The starting design is an 88-residue helical minibinder modelled against a bacterial ABM domain-containing protein.

Target sequence: MYGLIGKMIAAPGKRDDLIAILLEGIAGMPGCLSYIVAADPADADAIWITEVWDNAASHQASLSLPSVRAAIDRARPIIAGFGDSTVTTPVGGHGL

Starting design: SRLKRELARIVQRIVERYRDNFAKAKDEIEALFERYRDSLDEVADAMLDLIIDDGKDANFYVTLLAAVVARDPEALRALERVVRRRAQ

This is the structural model for those sequences.
């Protein structure tokens, strides 16, 4: 399994809009085992995304999916920046 | 390749410089794809390597690459070729 954990920063006042766009864009991604979008309770502009994929190739292929491309086109004016990320090797989890 | 390694360094510097300015970082990556029109596979491949190899900025690289291919059919086709090649 291939994992990503990272922070995305929305433009001020746009966090809920960005969350909605992300949630619409992640449906039906082949090889995606889990994709969790979470609001940061300590930073009103920050979103945490936790992803688990069957392998890195499935994640790389997702970047060409029409739904992902459409989501990023809608999101781009309200993404301010990015916080820290990390690549992980998931070994299991409830719901996986 | 030597070109892929050089491109990876260029992309890393763009991300480091514009970490808090996604719009400007995107403009710089678009310009890079335009400059290397004859080597789009190498640019896409370099960015896919960075997602794995420079994981502290993985989401930034992912989002930049997705943004470029959303508006650039030649870049999208290059990404698809590289992804197929990597999956074999």
């Amino acid at each position: 399994m291939y994992g990503l954990i990272g922070k995305m920063i929305a433009a001020p006042g746009k966090r809920d809009d960005l969350i909605a766009i992300l949630l619409e864009g992640i449906a039906g991604m082949p090889g995606c085992l889990s994709y969790i979008v979470a609001a940061d309770p300590a930073d009103a502009d920050a979103i945490w995304i936790t992803e688990v994929w069957d392998n890195a190739a499935s994640h790389q292929a997702s970047l060409s999916l029409p739904s992902v491309r459409a989501a990023i086109d809608r999101a781009r004016p309200i993404i301010a920046g990015f916080g820290d990320s990390t690549v992980t090797t998931p070994v299991g989890g409830h719901g996986l | 390749s030597r070109l892929k390694r050089e491109l990876a360094r260029i992309v890393q510097r763009i991300v480091e410089r514009y970490r808090d300015n996604f719009a400007k970082a995107k403009d710089e990556i678009e310009a890079l794809f335009e400059r290397y029109r004859d080597s789009l596979d190498e640019v896409a491949d370099a960015m896919l390597d960075l997602i794995i190899d420079d994981g502290k900025d993985a989401n930034f690289y992912v989002t930049l690459l997705a943004a470029v291919v959303a508006r650039d059919p030649e870049a999208l086709r290059a990404l698809e070729r590289v992804v197929r090649r990597r999956a074999q």

The binder's Phe22, Asn59, Phe60 and Thr63 gather around Phe82 on a target strand, while its third, fourth and fifth helices lie against the target's helical stretch from Gln60 to Arg76. Every structure and outcome here reflects a computer model's reading of the interface rather than an experiment. Each variant is made from and compared with the baseline, the best design so far.

## Positions 66 and 79

What does Ala66Ile/Leu79Gln do in the binder's fourth and fifth helices?

Prediction: The pair is predicted to be damaging, and the binder sits differently. Ala66 originally meets target Ile72, and Leu79 meets target Leu63. Both new residues lie against target Phe82 instead, with Gln79 hydrogen bonding to its backbone. Neither replacement can be blamed alone.

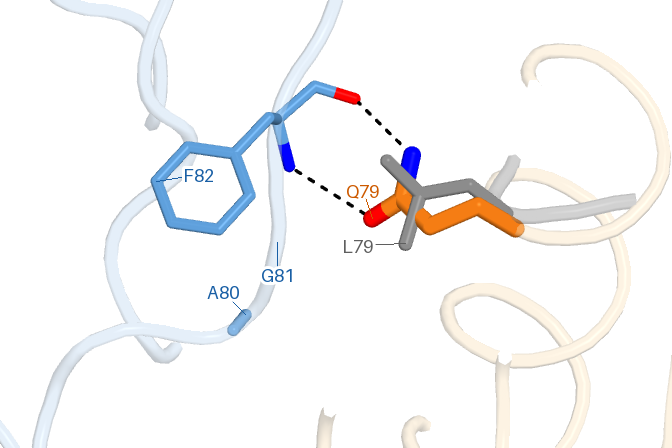
Leu79Gln is shown by target Ala80, Gly81 and Phe82, with the old binder laid onto the new pose (old side chain gray, new orange, target blue). The close-ups each come from a single predicted structure, whose polar contacts are dashed; the discussion ignores those that don't recur across predictions.

## Position 56

How does Lys56Ala fare in a binder loop?

Prediction: It is predicted to be tolerated, and the baseline stays. Alanine keeps the main-chain hydrogen bonding to target Ser85, an interaction that needs no lysine side chain.

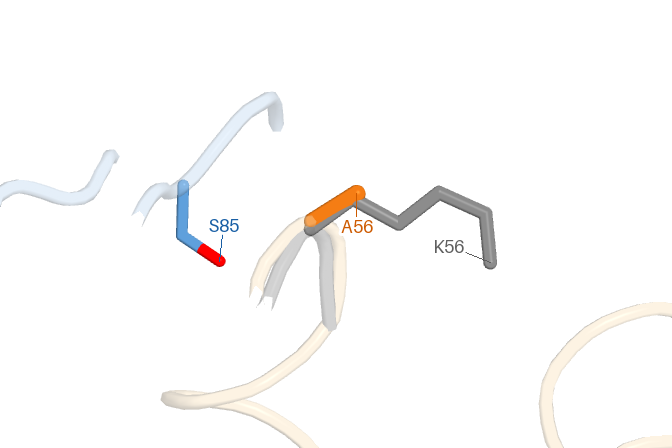
Lys56Ala appears beside target Ser85.

## Position 71

Does Arg71Lys, in the fourth helix, make a difference?

Prediction: This variant underperforms in silico. Either residue puts a positive charge near target Arg76, so the contacts leave the drop unexplained.

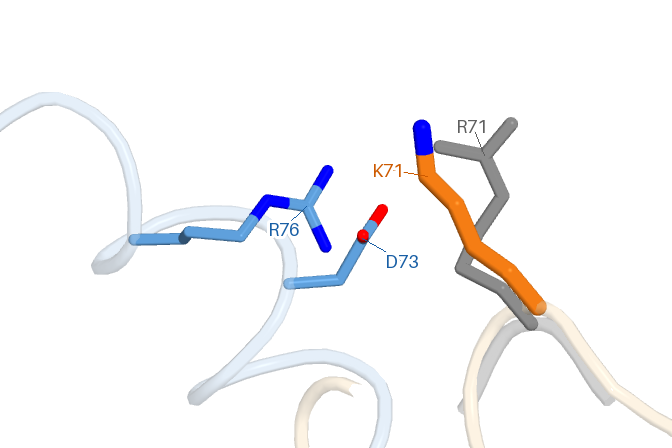
Arg71Lys is drawn with target Asp73 and Arg76.

## Position 19

What about the same exchange in a loop, Arg19Lys?

Prediction: Predicted affinity holds steady, and arginine stays. Both long, positive residues only graze target Gly81 and Phe82. New contacts elsewhere, with target Ser85 and Ser64, bring no clear benefit.

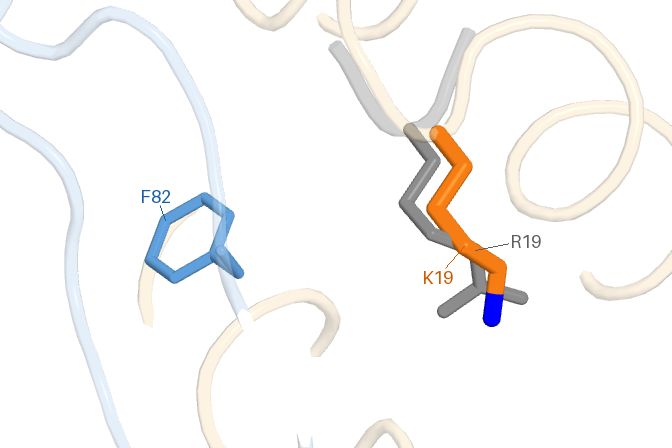
Arg19Lys is shown with target Phe82.

## Position 22

What follows from Phe22Glu in the second helix?

Prediction: The variant is predicted to bind far worse. Phe22 rests against target Arg76, Ile79 and Phe82, and its backbone bonds to target Ala80. The glutamate variant cannot be placed reliably, plausibly because a charged group is a poor substitute for a ring on this largely nonpolar patch.

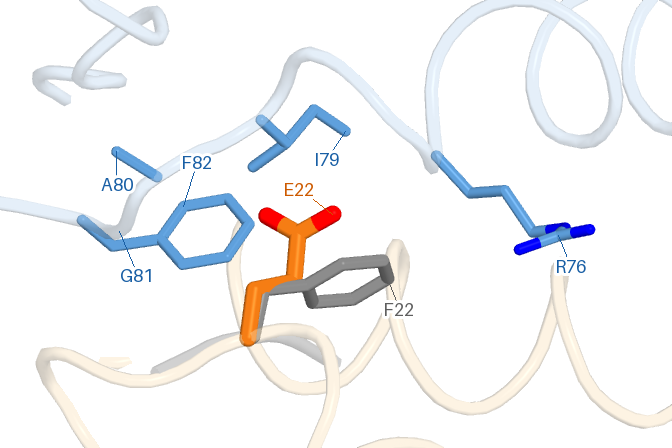
Phe22Glu is laid onto the earlier pose, by target Arg76, Ile79 and Phe82.

## Position 19 again

How does the shorter, branched side chain of Arg19Val do?

Prediction: It comes out behind in the prediction. Valine skims target Gly81 and Phe82 just as arginine does, so the contacts offer no explanation. Branching close to the backbone may suit this loop poorly.

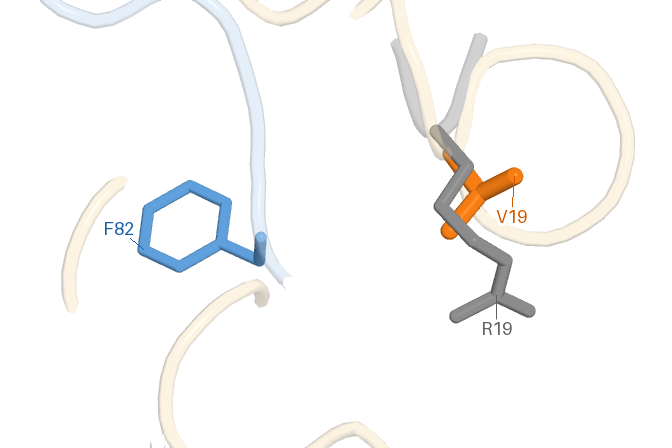
Arg19Val appears with target Phe82.

## Position 51

Does Ile51Leu matter in the third helix?

Prediction: The two designs come out about level in silico, so isoleucine stays. Ile51 only brushes target Tyr2, His59, Leu63 and Val87. Leucine settles against His59, but this reshaping of a nonpolar side chain appears to add little.

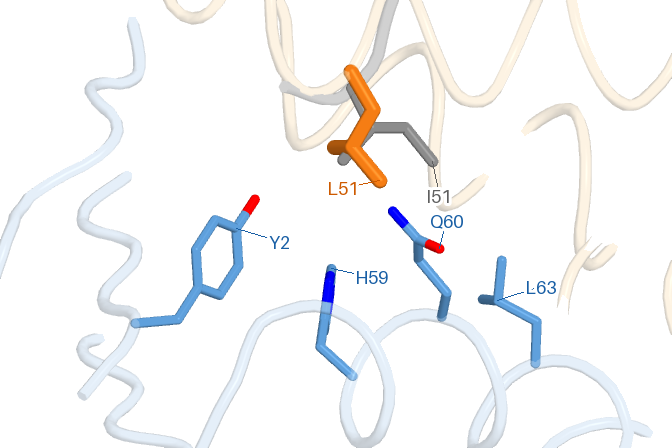
Ile51Leu is shown among target Tyr2, His59, Gln60 and Leu63.

## Position 76

What happens with Leu76Lys in the fifth helix?

Prediction: Predicted affinity decreases sharply. Lysine still lies against target Ser64 and Arg69, but brings a positive charge beside that arginine, which also loses its contact with binder Val69. Charge repulsion is a likely cause.

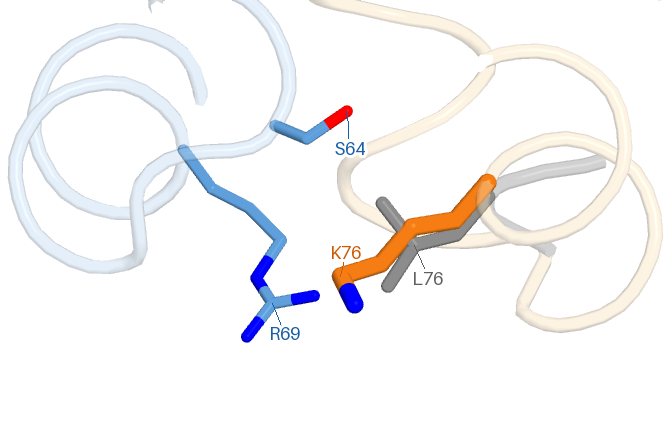
Leu76Lys is drawn beside target Ser64 and Arg69.

## Position 26

What happens with Lys26Leu in the second helix?

Prediction: Predicted affinity increases, and this variant becomes the baseline. Leucine keeps the contact with target Arg76 without lysine's like charge. Binder Glu30 now forms a salt bridge with that arginine, and binder Arg71 meets target Asp73. Trading repulsion for attraction probably accounts for the gain.

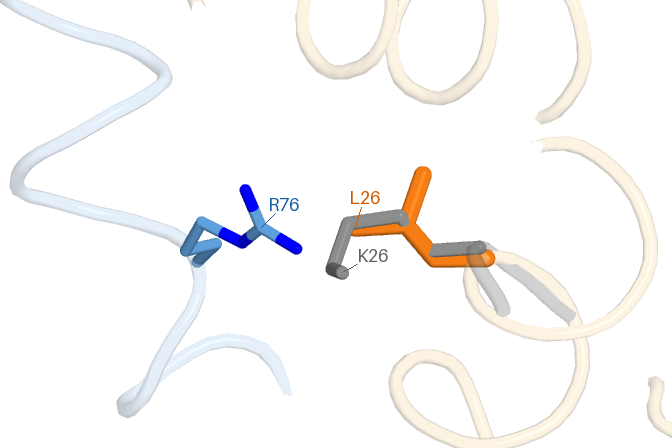
Lys26Leu is drawn beside target Arg76.

## Positions 60 and 71

How does Phe60Ile/Arg71Thr fare in the fourth helix?

Prediction: The pair is predicted to be tolerated, but is not carried forward. Ile60 keeps the contact with target Phe82. Thr71 hardly reaches the target, giving up both a salt bridge to its Asp73 and a like-charge approach to its Arg76. These effects may cancel, though the two replacements are not tested separately.

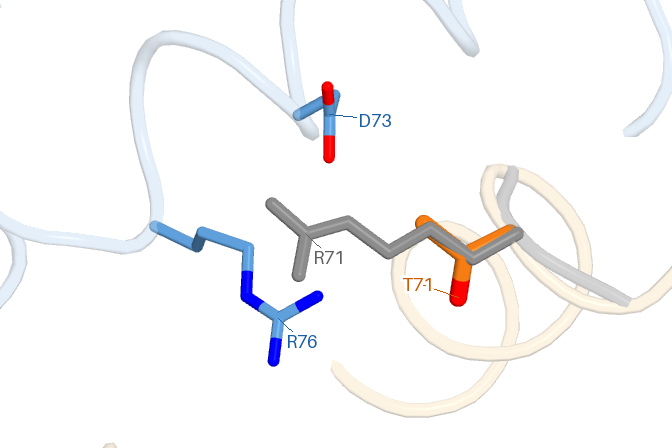
Arg71Thr appears with target Asp73 and Arg76.

## Positions 55 and 56

What does Gly55Asn/Lys56His do to the loop before the fourth helix?

Prediction: This variant is predicted to bind worse. Hydrogen bonding to target Ser85 persists and Asn55 adds a contact with target Val87, so the contacts do not account for it. The loop may prefer glycine's backbone freedom, but either replacement could be responsible.

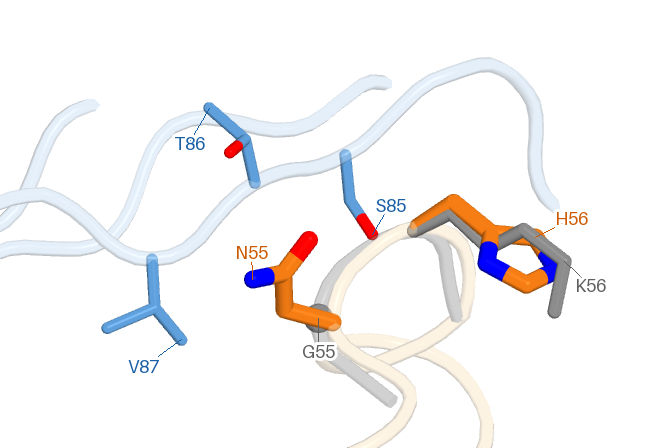
Gly55Asn/Lys56His is shown along target Ser85, Thr86 and Val87.

## Position 26 again

What is the effect of a larger side chain, Leu26Trp?

Prediction: It is predicted to be damaging. Tryptophan still touches target Arg76, but that arginine loses its contact with binder Phe22 and switches its salt bridge from binder Glu30 to Asp27. Binder Arg71 also loses its packing against target Asp73. The bulky ring seems to disturb an arrangement that leucine allows.

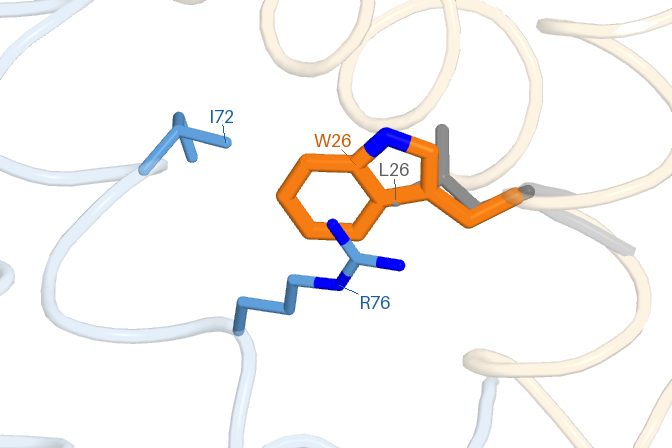
Leu26Trp is drawn with target Ile72 and Arg76.

## Position 21

Does Asn21Thr, in the loop before the second helix, change anything?

Prediction: Predicted binding is about the same, and asparagine stays. Both small, neutral residues make only glancing contact with target Ala80.

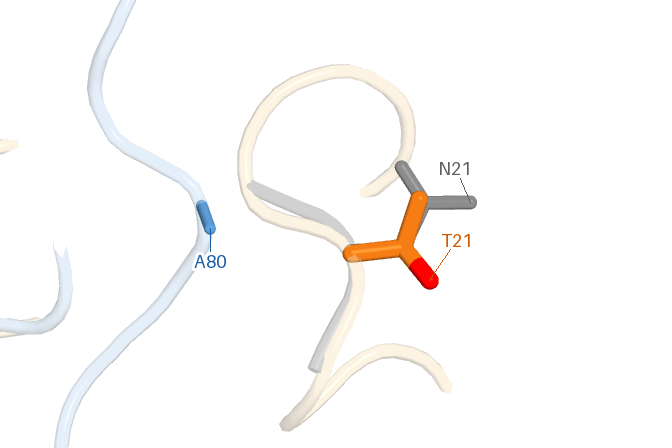
Asn21Thr appears beside target Ala80.

## Position 21 again

And what of Asn21Glu?

Prediction: It comes out far behind in the prediction, with no dependable binding arrangement. Asparagine's light contact with target Ala80 does not explain so large a loss. Since threonine is tolerated, glutamate's charge or length may be the difficulty.

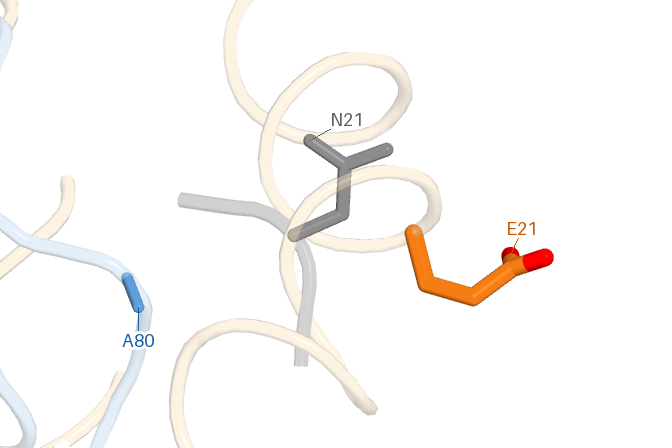
Asn21Glu is laid onto the earlier pose, beside target Ala80.

## Position 59

How does Asn59Met do in the fourth helix?

Prediction: It outperforms the baseline in silico and takes its place. Asparagine touches target Phe82 and Ser85, whereas methionine reaches Leu4, Gly6 and Ile49 on the target's strands while keeping Phe82. Covering this nonpolar surface apparently outweighs the hydrogen bonds to target Ser85 lost at binder Gly55, Lys56 and Ala58. Met59's own backbone now bonds to that serine.

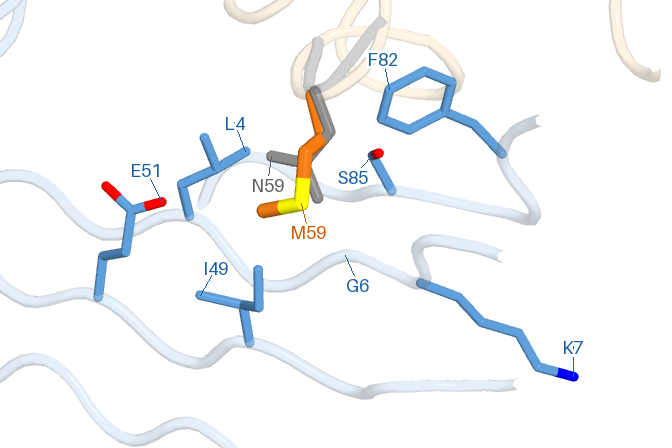
Asn59Met is shown among target Leu4, Gly6, Ile49, Phe82 and Ser85.

## Position 22 again

What does a positive residue, Phe22Arg, do here?

Prediction: It is predicted to be severely damaging. Arginine hydrogen bonds to the backbone of target Ile79 and Ala80 and touches Gly81 and Phe82, but the ring's packing against target Arg76 and Ile79 is gone. So are the main-chain bonds from binder Arg19 and Asn21 to the target strand, and binder Glu30's salt bridge. As with glutamate, a charged side chain seems unable to stand in for the ring.

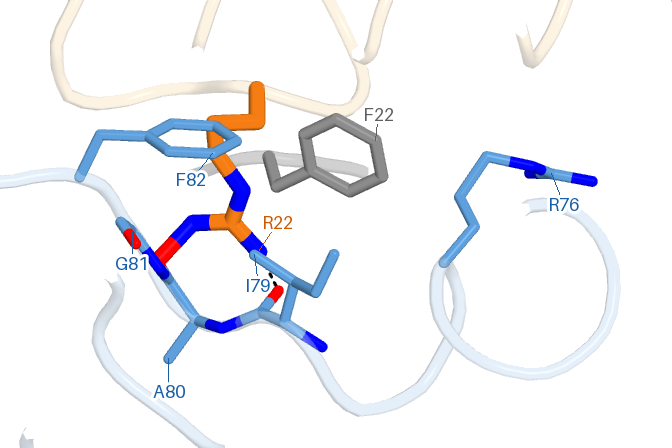
Phe22Arg is drawn with target Arg76 and Ile79 through Phe82.

## Positions 60 and 66

What comes of Phe60Met/Ala66Val in the fourth helix?

Prediction: The pair is predicted to be advantageous and becomes the baseline. Met60 stays against target Phe82. Where alanine meets only target Ile72, Val66 also reaches target Leu63, Val68 and Arg69. Binder Ala70 gains a contact with target Asp73, while binder Leu65 and Glu80 lose theirs with target Leu63 and Ser64. Fuller nonpolar packing at position 66 is a plausible reason, but neither replacement is tested alone.

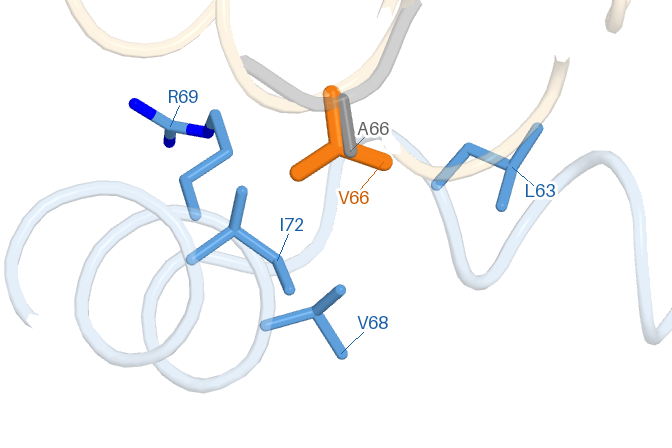
Ala66Val appears among target Leu63, Val68, Arg69 and Ile72.

## The resulting design

The best design overall carries Lys26Leu/Asn59Met/Phe60Met/Ala66Val. It is predicted to bind far better than the start, with a confidently modelled interface.

Final sequence: SRLKRELARIVQRIVERYRDNFAKALDEIEALFERYRDSLDEVADAMLDLIIDDGKDAMMYVTLLVAVVARDPEALRALERVVRRRAQ

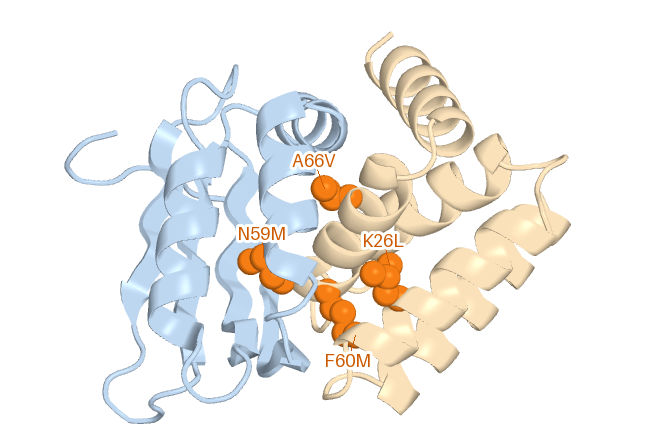
The whole final complex shows the target in pale blue and the binder in pale orange, with side chains that differ from the start as orange spheres.

## What does this target want from a binder?

The predictions favor nonpolar side chains around target Phe82: a phenylalanine at binder position 22, a methionine at 59 reaching toward target Leu4 and Ile49, and a hydrophobic residue at 60, where the exact shape seems less important. Binder positions 19, 21, 22, 55 and 56 add backbone hydrogen bonds along the target from Ala80 to Thr86.

Against the target's helices, they favor valine at binder position 66, at least alongside Met60. Target Arg69 and Arg76 are best met by leucines at binder positions 76 and 26 respectively, with binder Glu30 supplying an opposite charge for Arg76.

They disfavor lysine at either of those leucine positions, tryptophan at 26, either charge at 22 and glutamate at 21. Arg19Val, Arg71Lys, Gly55Asn/Lys56His and Ala66Ile/Leu79Gln also lower predicted affinity, for less certain reasons.